# Recognizing the strands and loops of a glyoxalase-like domain

The surface covered by this 93-residue minibinder combines β-strands, which offer backbone hydrogen bonds and hydrophobic side chains, with loops that carry charged groups. It belongs to a glyoxalase-like domain-containing protein from Cyanobacteriota. All structures here are predictions, and every effect on binding is computed from them, not measured.

Target sequence: MNAIQISWVLAAENSARLATFYSELFHATLKPGVAEHHCIVQFSDGTQLEIYRPSRRRSFPPRGRALAPCLRLPPSQEPMPELQRLLRNALQRGGSLLEEARLESFGAEAWIHDPEGNPLLLLAPLASVAPMS

Starting binder sequence: HARLRIELSDDGRRLRLNLRDADGRRVSDSADVRLRNADGSPFDLSSFDAASPEFSSSGTLAVSLENKNGRIFLSILFRDGSPPQRFALRRRR

Structure prediction before any mutation:
């Protein structure tokens, strides 16, 4: 029951390469956007990541203490192994680890930079059984 | 301290999420989020109040957005491991 579609919008110097990173990392569908340097990554939960290349009309947004999207794996009974697998794939594709992965009551999470230096929180949610203490 | 400010774009079709300090200065990147109805039509954001939740923060925050039963929820996840804060966008009456 998805009454509202949610799309994150992300600027990139190389929109195709960055979209490929996200699509391969999450096994998401890569789709062309509305213009030449505009790409869409379609996640299985119905959300999207729209990636565009800045232009004269729309310059790169400021960088710094960024608001990062939290991108989620499907829920799992073993969230830390799933997160570690995701991290290994991200590092192979040009991402970098910001902080060591940690286990929380709601799942396993890790902060990374994508290949263009954007901060990102990766989350492997714990399936809806009682959390482990 | 910081606050997350949620603004509408000029065309009313996107949310801009900004991190601001206690003086109201923007101290972080904006994030753009586009919303659409299930039929693909633009979501009417003018029916929602702007939200500016306040919290203590140092450094990067993560935001998770989800649609539950026609309501938009934001969760703010903190880098220091503080408990996430969650709120819903309020419809204007």
């Amino acid at each position: 029951m998805n009454a509202i579609q949610i799309s994150w919008v992300l600027a990139a110097e190389n929109s195709a390469r960055l979209a490929t990173f996200y699509s391969e990392l999450f096994h998401a569908t890569l789709k062309p956007g509305v213009a030449e340097h505009h790409c869409i990554v379609q996640f299985s939960d119905g959300t999207q990541l729209e990636i565009y290349r800045p232009s004269r009309r729309r310059s790169f947004p400021p960088r710094g203490r960024a608001l990062a999207p939290c991108l989620r794996l499907p829920p799992s009974q073993e969230p830390m192994p799933e997160l570690q697998r995701l991290l290994r794939n991200a590092l192979q594709r040009g991402g970098s680890l910001l902080e060591e992965a940690r286990l929380e009551s709601f799942g396993a999470e890790a902060w990374i930079h994508d290949p263009e230096g954007n901060p990102l929180l990766l989350l492997a949610p714990l399936a809806s059984v009682a959390p482990m203490s | 301290h910081a606050r997350l400010r949620i603004e509408l774009s000029d065309d009313g079709r996107r949310l801009r999420l900004n991190l601001r300090d206690a003086d109201g200065r923007r101290v972080s990147d904006s994030a753009d989020v586009r919303l659409r109805n299930a039929d693909g039509s633009p979501f009417d954001l003018s029916s929602f109040d702007a939200a500016s939740p306040e919290f203590s923060s140092s450094g990067t925050l993560a935001v998770s957005l989800e649609n539950k039963n026609g309501r938009i929820f934001l969760s703010i996840l903190f880098r220091d491991g503080s408990p996430p804060q969650r709120f819903a966008l309020r419809r204007r009456r």

At the outset, the binder's third strand pairs with the target strand running from Gln5 to Val9, and its fifth strand pairs with target Ala68 and Cys70. Its sixth strand and the following loop lie against target Phe106, Trp111 and Leu121.

Each design is made from, and compared with, the best one so far, called the template. Edited residues always belong to the binder, and target residues are identified as such.

## Tyrosine in place of Ala62, isoleucine in place of Leu77

Computed binding goes down sharply. In the template, Ala62 sits on the fifth strand against target Ala68, Trp111 and Leu121, while Leu77, on the sixth, meets target Cys70, Phe106 and Leu121. The design has no reliable pose. A tyrosine ring may overfill the space around alanine's methyl group, although isoleucine's different branching could also contribute.

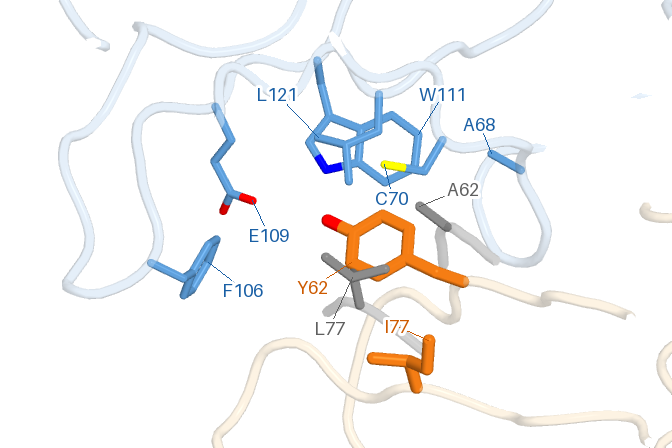
Tyrosine at 62 and isoleucine at 77 near target Cys70, Trp111 and Leu121, with old side chains gray, new ones orange and target residues blue. The close-ups each come from a single predicted structure, whose polar contacts are dashed; the text goes by what most predictions agree on, which may be fewer bonds.

## Tyrosine in place of Val27, tryptophan in place of Leu65, phenylalanine in place of Arg79

This design ranks far worse, and its placement on the target is uncertain. Val27 only grazes target Arg65, but Leu65 rests on target Ile6 and Trp8, where an indole may be too large. Phenylalanine also cannot reproduce the salt bridge from loop residue Arg79 to target Glu99. The effects cannot be separated.

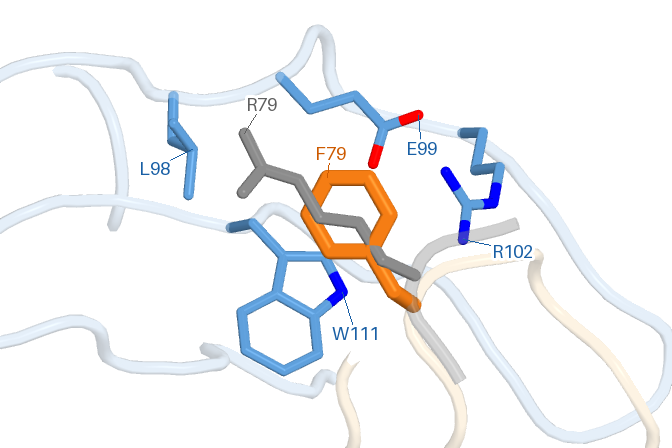
Phenylalanine in place of Arg79, with target Glu99, Arg102 and Trp111.

## Alanine in place of Arg14, proline in place of Val33

The pair is predicted to impair binding severely, leaving no dependable model of the complex. Alanine removes a positive charge near target Arg58, which should be harmless or helpful. Proline is the likelier culprit: Val33 leans on target Trp8 from the paired third strand, and proline's constrained backbone and missing amide hydrogen tend to disrupt sheets.

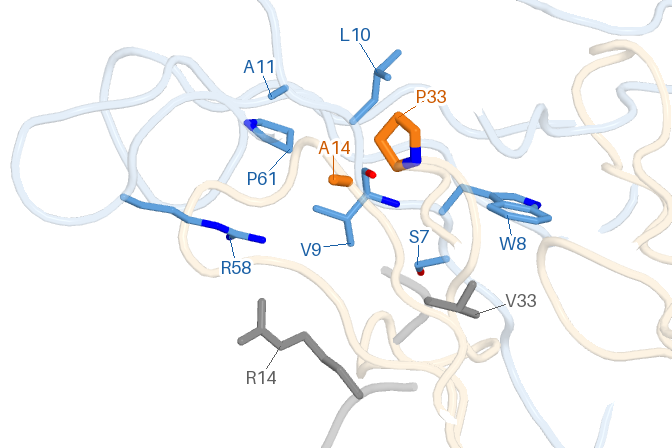
Proline at 33 and alanine at 14, with target Trp8, Val9 and Arg58.

## Serine in place of Asp29, glutamate in place of Leu77

The design scores far below the template and finds no convincing pose. Asp29 hydrogen-bonds to the backbone of target Arg63 and Gly64, which a shorter, neutral serine may not manage. Glutamate brings a charge to the nonpolar patch of target Cys70, Phe106 and Leu121, where shedding water would be costly.

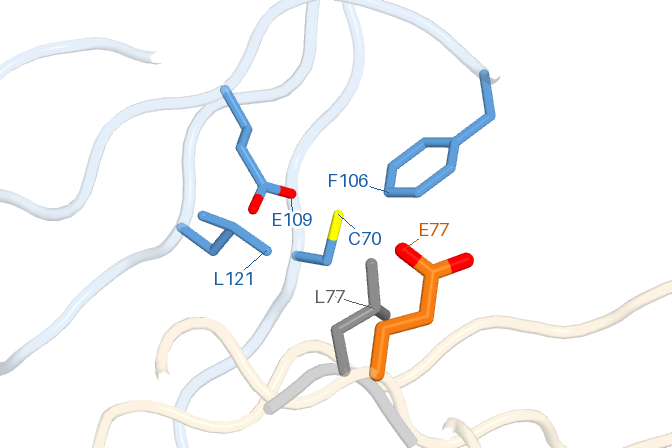
Glutamate in place of Leu77, with target Cys70, Phe106 and Leu121.

## Threonine in place of Ser28, aspartate in place of Thr60

Computed binding drops steeply, and the binder cannot be placed with confidence. In the template, Ser28 touches target Ala66 and hydrogen-bonds to the backbone of target Leu67, and threonine retains a hydroxyl. Aspartate is the greater chemical change, putting a carboxylate where loop residue Thr60 lies against target Ala66 and Trp111. That mismatch may explain the loss.

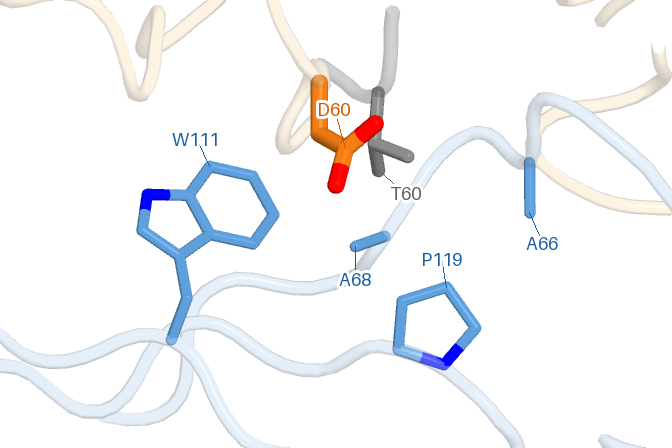
Aspartate in place of Thr60, with target Ala66, Trp111 and Pro119.

## Serine in place of Arg36, isoleucine in place of Leu61, phenylalanine in place of Leu77

Together these edits are predicted to improve binding. Phe77 keeps leucine's contacts with target Cys70, Phe106 and Leu121 and extends to target Leu123, suggesting that a broad ring suits this patch. Ile61, a good strand former, holds its backbone bond to target Ala68 and adds another to target Ala66. Ser36 preserves the backbone pairing with target Gln5. No edit can claim the gain alone, and all three enter the template.

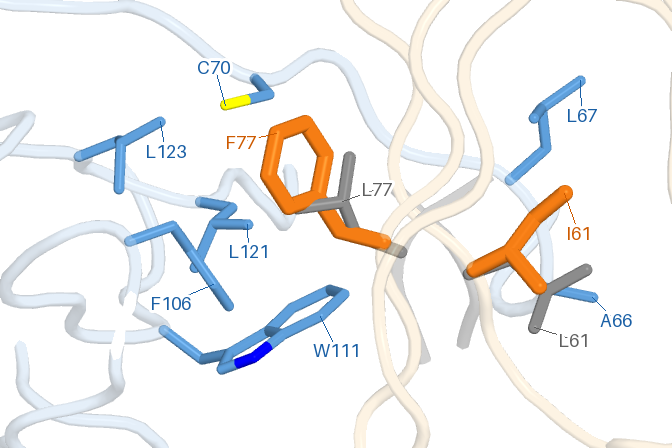
Phenylalanine at 77 and isoleucine at 61, with target Ala66, Leu67, Phe106 and Leu123.

## Phenylalanine in place of Asn18, leucine in place of Ser64, glutamine in place of Leu65

The result ranks much worse, with no trustworthy pose. Asn18 has little contact with the target, so the fifth-strand edits are easier to interpret. Leucine removes the hydroxyl through which Ser64 bonds to target Arg72 and may crowd target Cys70. Glutamine offers a polar amide to target Ile6 and Trp8, which probably prefer hydrocarbon.

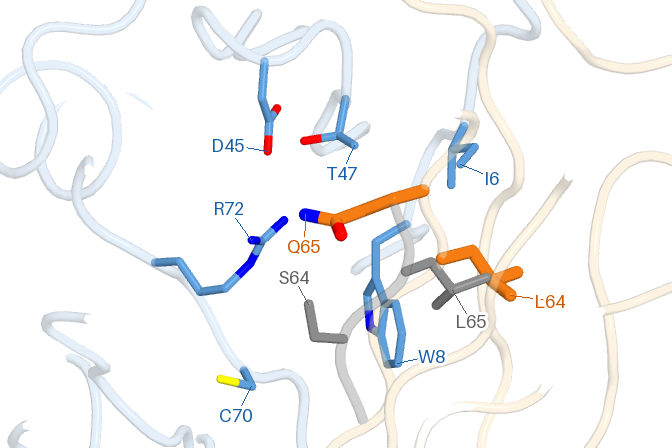
Glutamine at 65 and leucine at 64, with target Ile6, Trp8, Cys70 and Arg72.

## Threonine in place of Ser28, leucine in place of Phe78

Computed binding goes up, and both edits are carried forward. Their own contacts hardly explain it: Thr28 only brushes target Gly64, and Leu78 skims target Arg102 and Trp111, without the backbone hydrogen bond that Phe78 makes to that arginine. The benefit may be indirect, since binder Asp29 gains hydrogen bonds to the backbone of target Ala66 and Leu67, and binder Arg14 no longer lies near the like charge of target Arg58. Threonine's acceptance here also points toward Asp60 as the trouble in their earlier pairing.

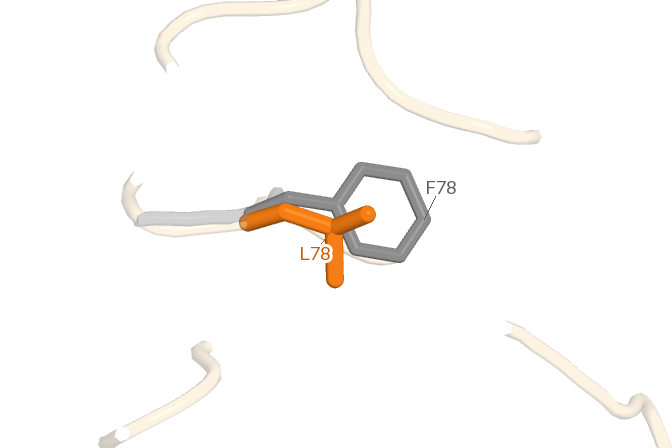
Leucine in place of Phe78, with no target residue near enough to be drawn.

## Tyrosine in place of Ser36, methionine in place of Phe77

These edits are predicted to diminish binding greatly, and no clear pose emerges. Phe77 spans target Cys70, Phe106, Trp111, Leu121 and Leu123, a surface that flexible methionine may cover less well. Position 36 pairs with target Gln5 through its backbone whether it holds arginine or serine, so its contacts do not reveal what tyrosine costs.

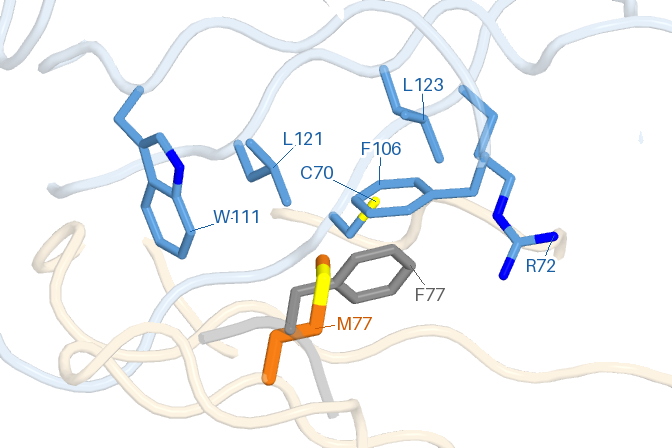
Methionine in place of Phe77, with target Cys70, Phe106, Leu121 and Leu123.

## Alanine in place of Leu65, aspartate in place of Arg79, glutamate in place of Ser82

This design scores above the template and replaces it. Reversing the charge at 79 trades a salt bridge with target Glu99 for one with target Arg102, though Asp79 now sits near the like charges of target Glu99 and Glu109. Ala65 keeps contact with target Ile6 but gives up target Trp8, and Glu82, like serine, scarcely reaches target Phe106.

Elsewhere, binder Thr28 and Ser30 gain backbone hydrogen bonds to target Gly64 and Pro62, respectively. The gain may therefore reflect a better-seated third strand as much as the new ion pair.

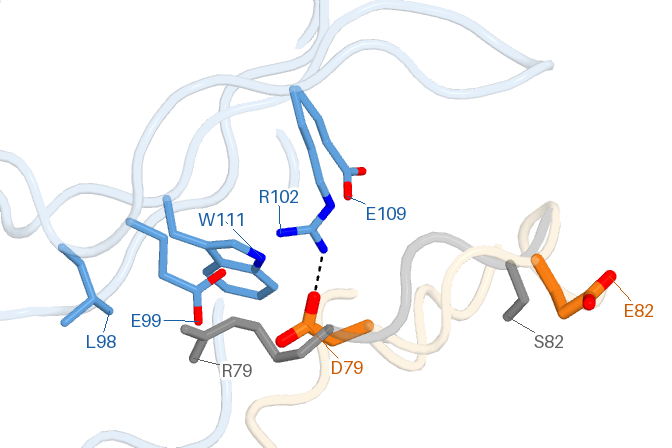
Aspartate at 79 and glutamate at 82, with target Glu99, Arg102 and Glu109.

## Tryptophan in place of Leu17, tryptophan in place of Phe43, asparagine in place of Pro83

Computed binding goes down by a wide margin, and the complex is no longer modelled reliably. All three positions supply nonpolar contacts in the template: Leu17 to target Trp8, Phe43 to target Ile4 and Pro83 to target Phe106. The indoles may crowd these sites, while asparagine could loosen the loop that proline stiffens.

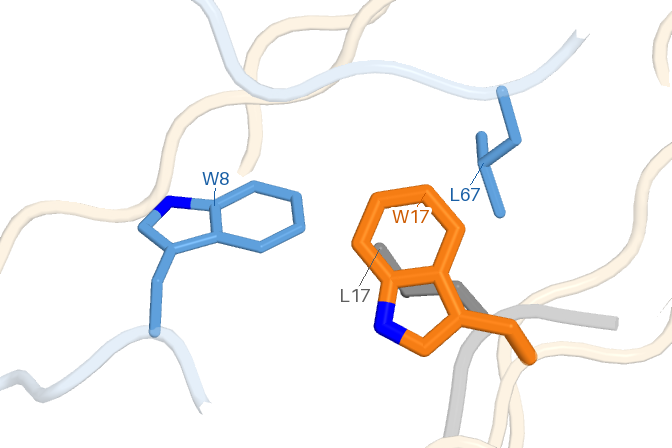
Tryptophan in place of Leu17, with target Trp8 and Leu67.

## Valine in place of Ser30, glutamine in place of Asp79, phenylalanine in place of Glu82

The design ranks worse than the template. Val30 retains serine's contacts with target Pro62, and Phe82 remains at the fringe of target Phe106. Gln79 sheds the nearby like-charge pairings and touches target Trp111, but has a backbone hydrogen bond to target Arg102 instead of the salt bridge. That ion pair may be worth more than the repulsion it brings.

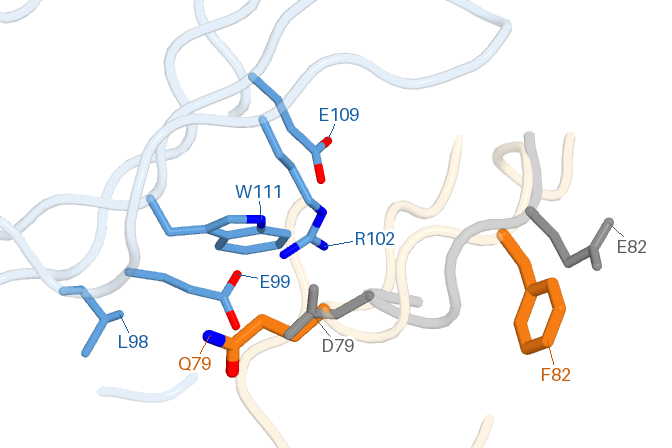
Glutamine at 79 and phenylalanine at 82, with target Glu99, Arg102 and Trp111.

## Leucine in place of Ala31, leucine in place of Ala65, phenylalanine in place of Leu78

Predicted binding is heavily impaired. Ala31 touches only target Trp8, whereas Leu31 also reaches target Leu67, Ala68 and Pro69. Leu65 regains target Trp8, and Phe78 makes only a glancing contact with target Arg102. Despite the added packing, binder Thr28 and Asp29 lose their hydrogen bonds to target Gly64, as though the extra bulk displaces the start of the third strand.

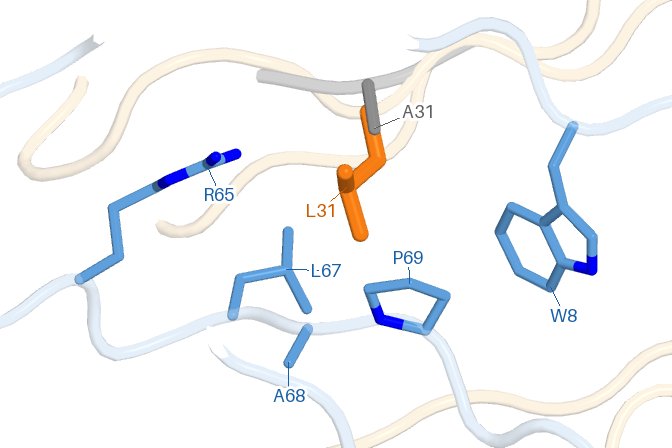
Leucine in place of Ala31, with target Trp8, Leu67, Ala68 and Pro69.

## Histidine in place of Ala31, leucine in place of Arg34, valine in place of Ala62

This combination scores far below the template and lacks a credible pose. Leucine cannot replace the salt bridge from Arg34 to target Glu50. The other edits enlarge alanines that lie against tryptophans, Ala31 on target Trp8 and Ala62 on target Trp111. Lost charge pairing and crowding are both plausible causes.

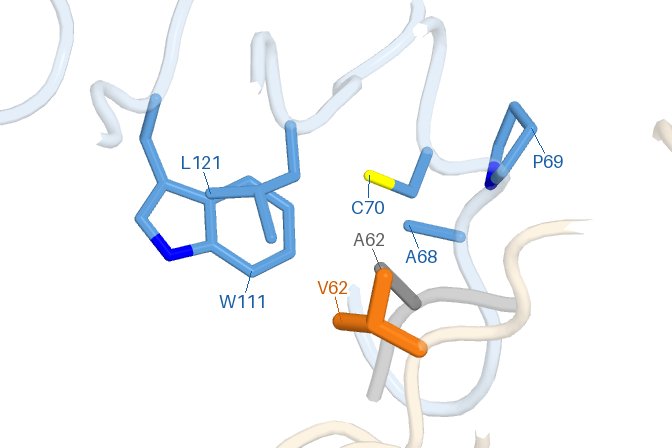
Valine in place of Ala62, with target Ala68, Trp111 and Leu121.

## Leucine in place of Ala31, leucine in place of Ala65

Computed binding again falls sharply, so the earlier loss does not require Phe78. Both leucines gain the same contacts as before, and the hydrogen bonds to target Gly64 again disappear. Because earlier templates accommodate Leu65, suspicion falls on Leu31, although the two leucines may crowd target Trp8 jointly.

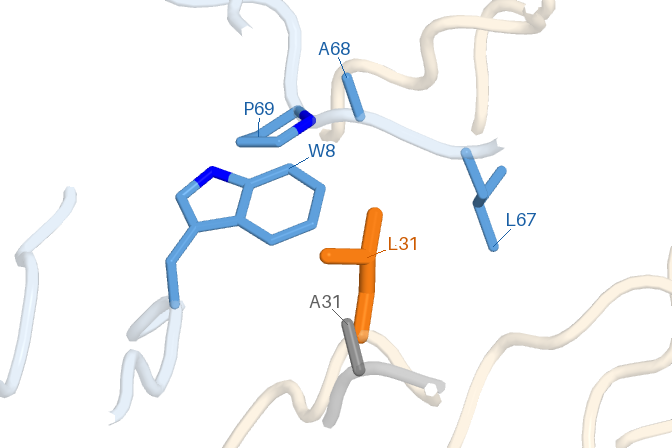
Leucine in place of Ala31, beside target Trp8, Leu67 and Pro69.

## Phenylalanine in place of Asp32, valine in place of Leu35, asparagine in place of Ala62

The design ranks far worse, and its binding mode is unresolved. Asp32 pairs with target Val9 through the backbone, which phenylalanine could in principle preserve. Valine shortens the side chain that reaches target Ile4 and Ile6. Asparagine adds size and polarity beside target Trp111 and Leu121. Every replacement of Ala62 has now accompanied a large loss, consistent with a tight site, though none is tested alone.

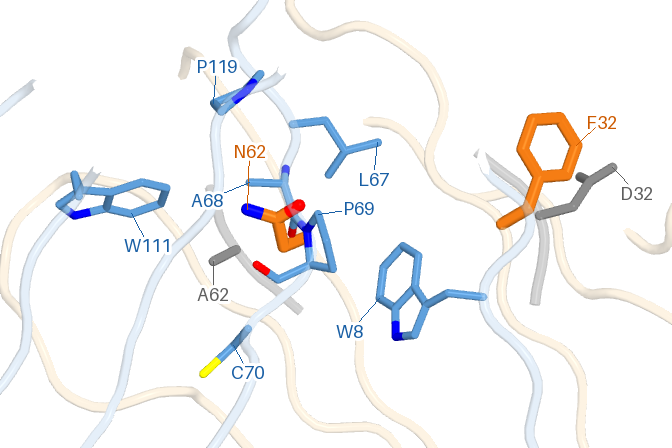
Asparagine at 62 and phenylalanine at 32, with target Trp8, Ala68 and Trp111.

## Valine in place of Asn67, tyrosine in place of Asp79, methionine in place of Pro84

A large decline in binding is predicted. Val67 keeps target Ile4 and adds target Asn2, while Met84 touches target Phe106 as proline does. Tyr79 lies against target Glu99 and Trp111 but forfeits the salt bridge to target Arg102. Binder Asp29, Ser30 and Ile72 also lose packing contacts, so the damage may extend beyond the missing charge.

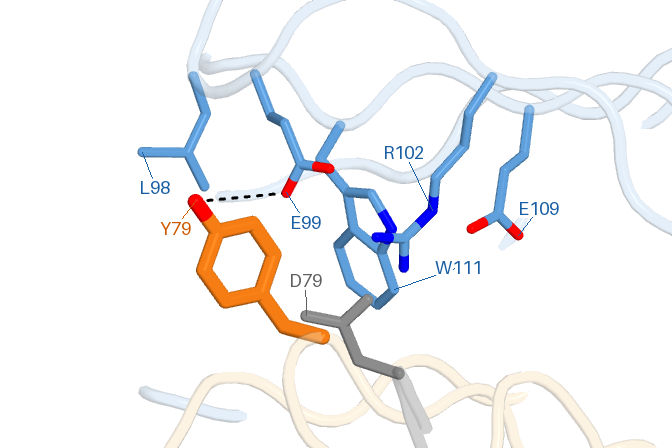
Tyrosine in place of Asp79, with target Glu99, Arg102 and Trp111.

## Tryptophan in place of Ser30, valine in place of Asn67, methionine in place of Ile72

The design scores well below the template, a large setback. Trp30 loses serine's packing and backbone bond with target Pro62, and the neighbouring hydrogen bonds to target Gly64 vanish too, suggesting that this loop cannot accommodate an indole. Val67 adds contact with target Ile6, but Met72 lets go of target Ile4.

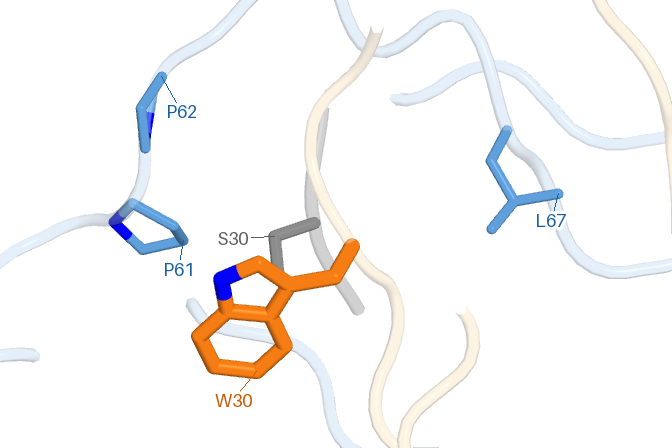
Tryptophan in place of Ser30, with target Pro61, Pro62 and Leu67.

## The best design

The best design is the template that introduces Ala65, Asp79 and Glu82, and it also inherits Thr28, Ser36, Ile61, Phe77 and Leu78. It ranks far better than the starting binder, and its interface is predicted with confidence.

Final binder sequence: HARLRIELSDDGRRLRLNLRDADGRRVTDSADVRLSNADGSPFDLSSFDAASPEFSSSGTIAVSAENKNGRIFLSIFLDDGEPPQRFALRRRR

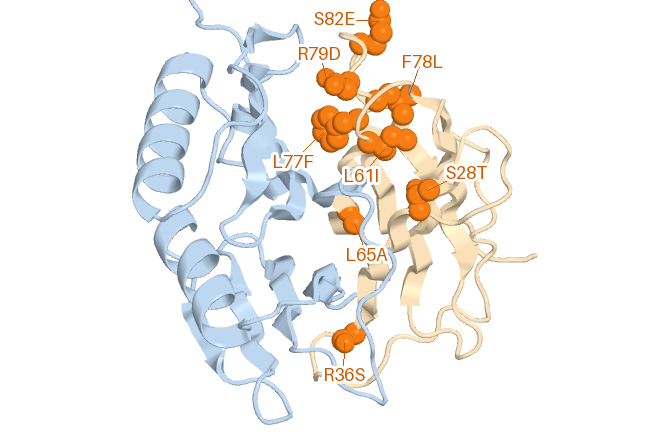
The whole final complex, with the target pale blue, the binder pale orange and side chains that differ from the start as orange spheres.

## What this target wants from a binder

The predictions favor backbone pairing along two strands. Binder positions 32, 34 and 36 pair with target Val9, Ser7 and Gln5, and positions 61 and 63 with the target stretch from Ala66 to Cys70. Thr28, Asp29 and Ser30 secure the target loop from Pro62 to Ala66.

Around this framework, the favored side chains are nonpolar and closely fitted: alanines at 31, 62 and 65, Leu17 and Val33 against target Trp8, Leu35, Phe43 and Ile72 against target Ile4, and phenylalanine at 77 over target Phe106, Leu121 and Leu123. Binder Arg34, Glu66 and Asp79 supply complementary charges to target Glu50, Arg72 and Arg102, respectively.

Since the edits come in groups, the cautions are inferences. The predictions argue against proline in a paired strand, charge at 60 or 77, a neutral residue at 79, a large ring at 30 and added bulk at 31 or 62. Extra packing appears to be a poor trade when it costs hydrogen bonds to the target's backbone.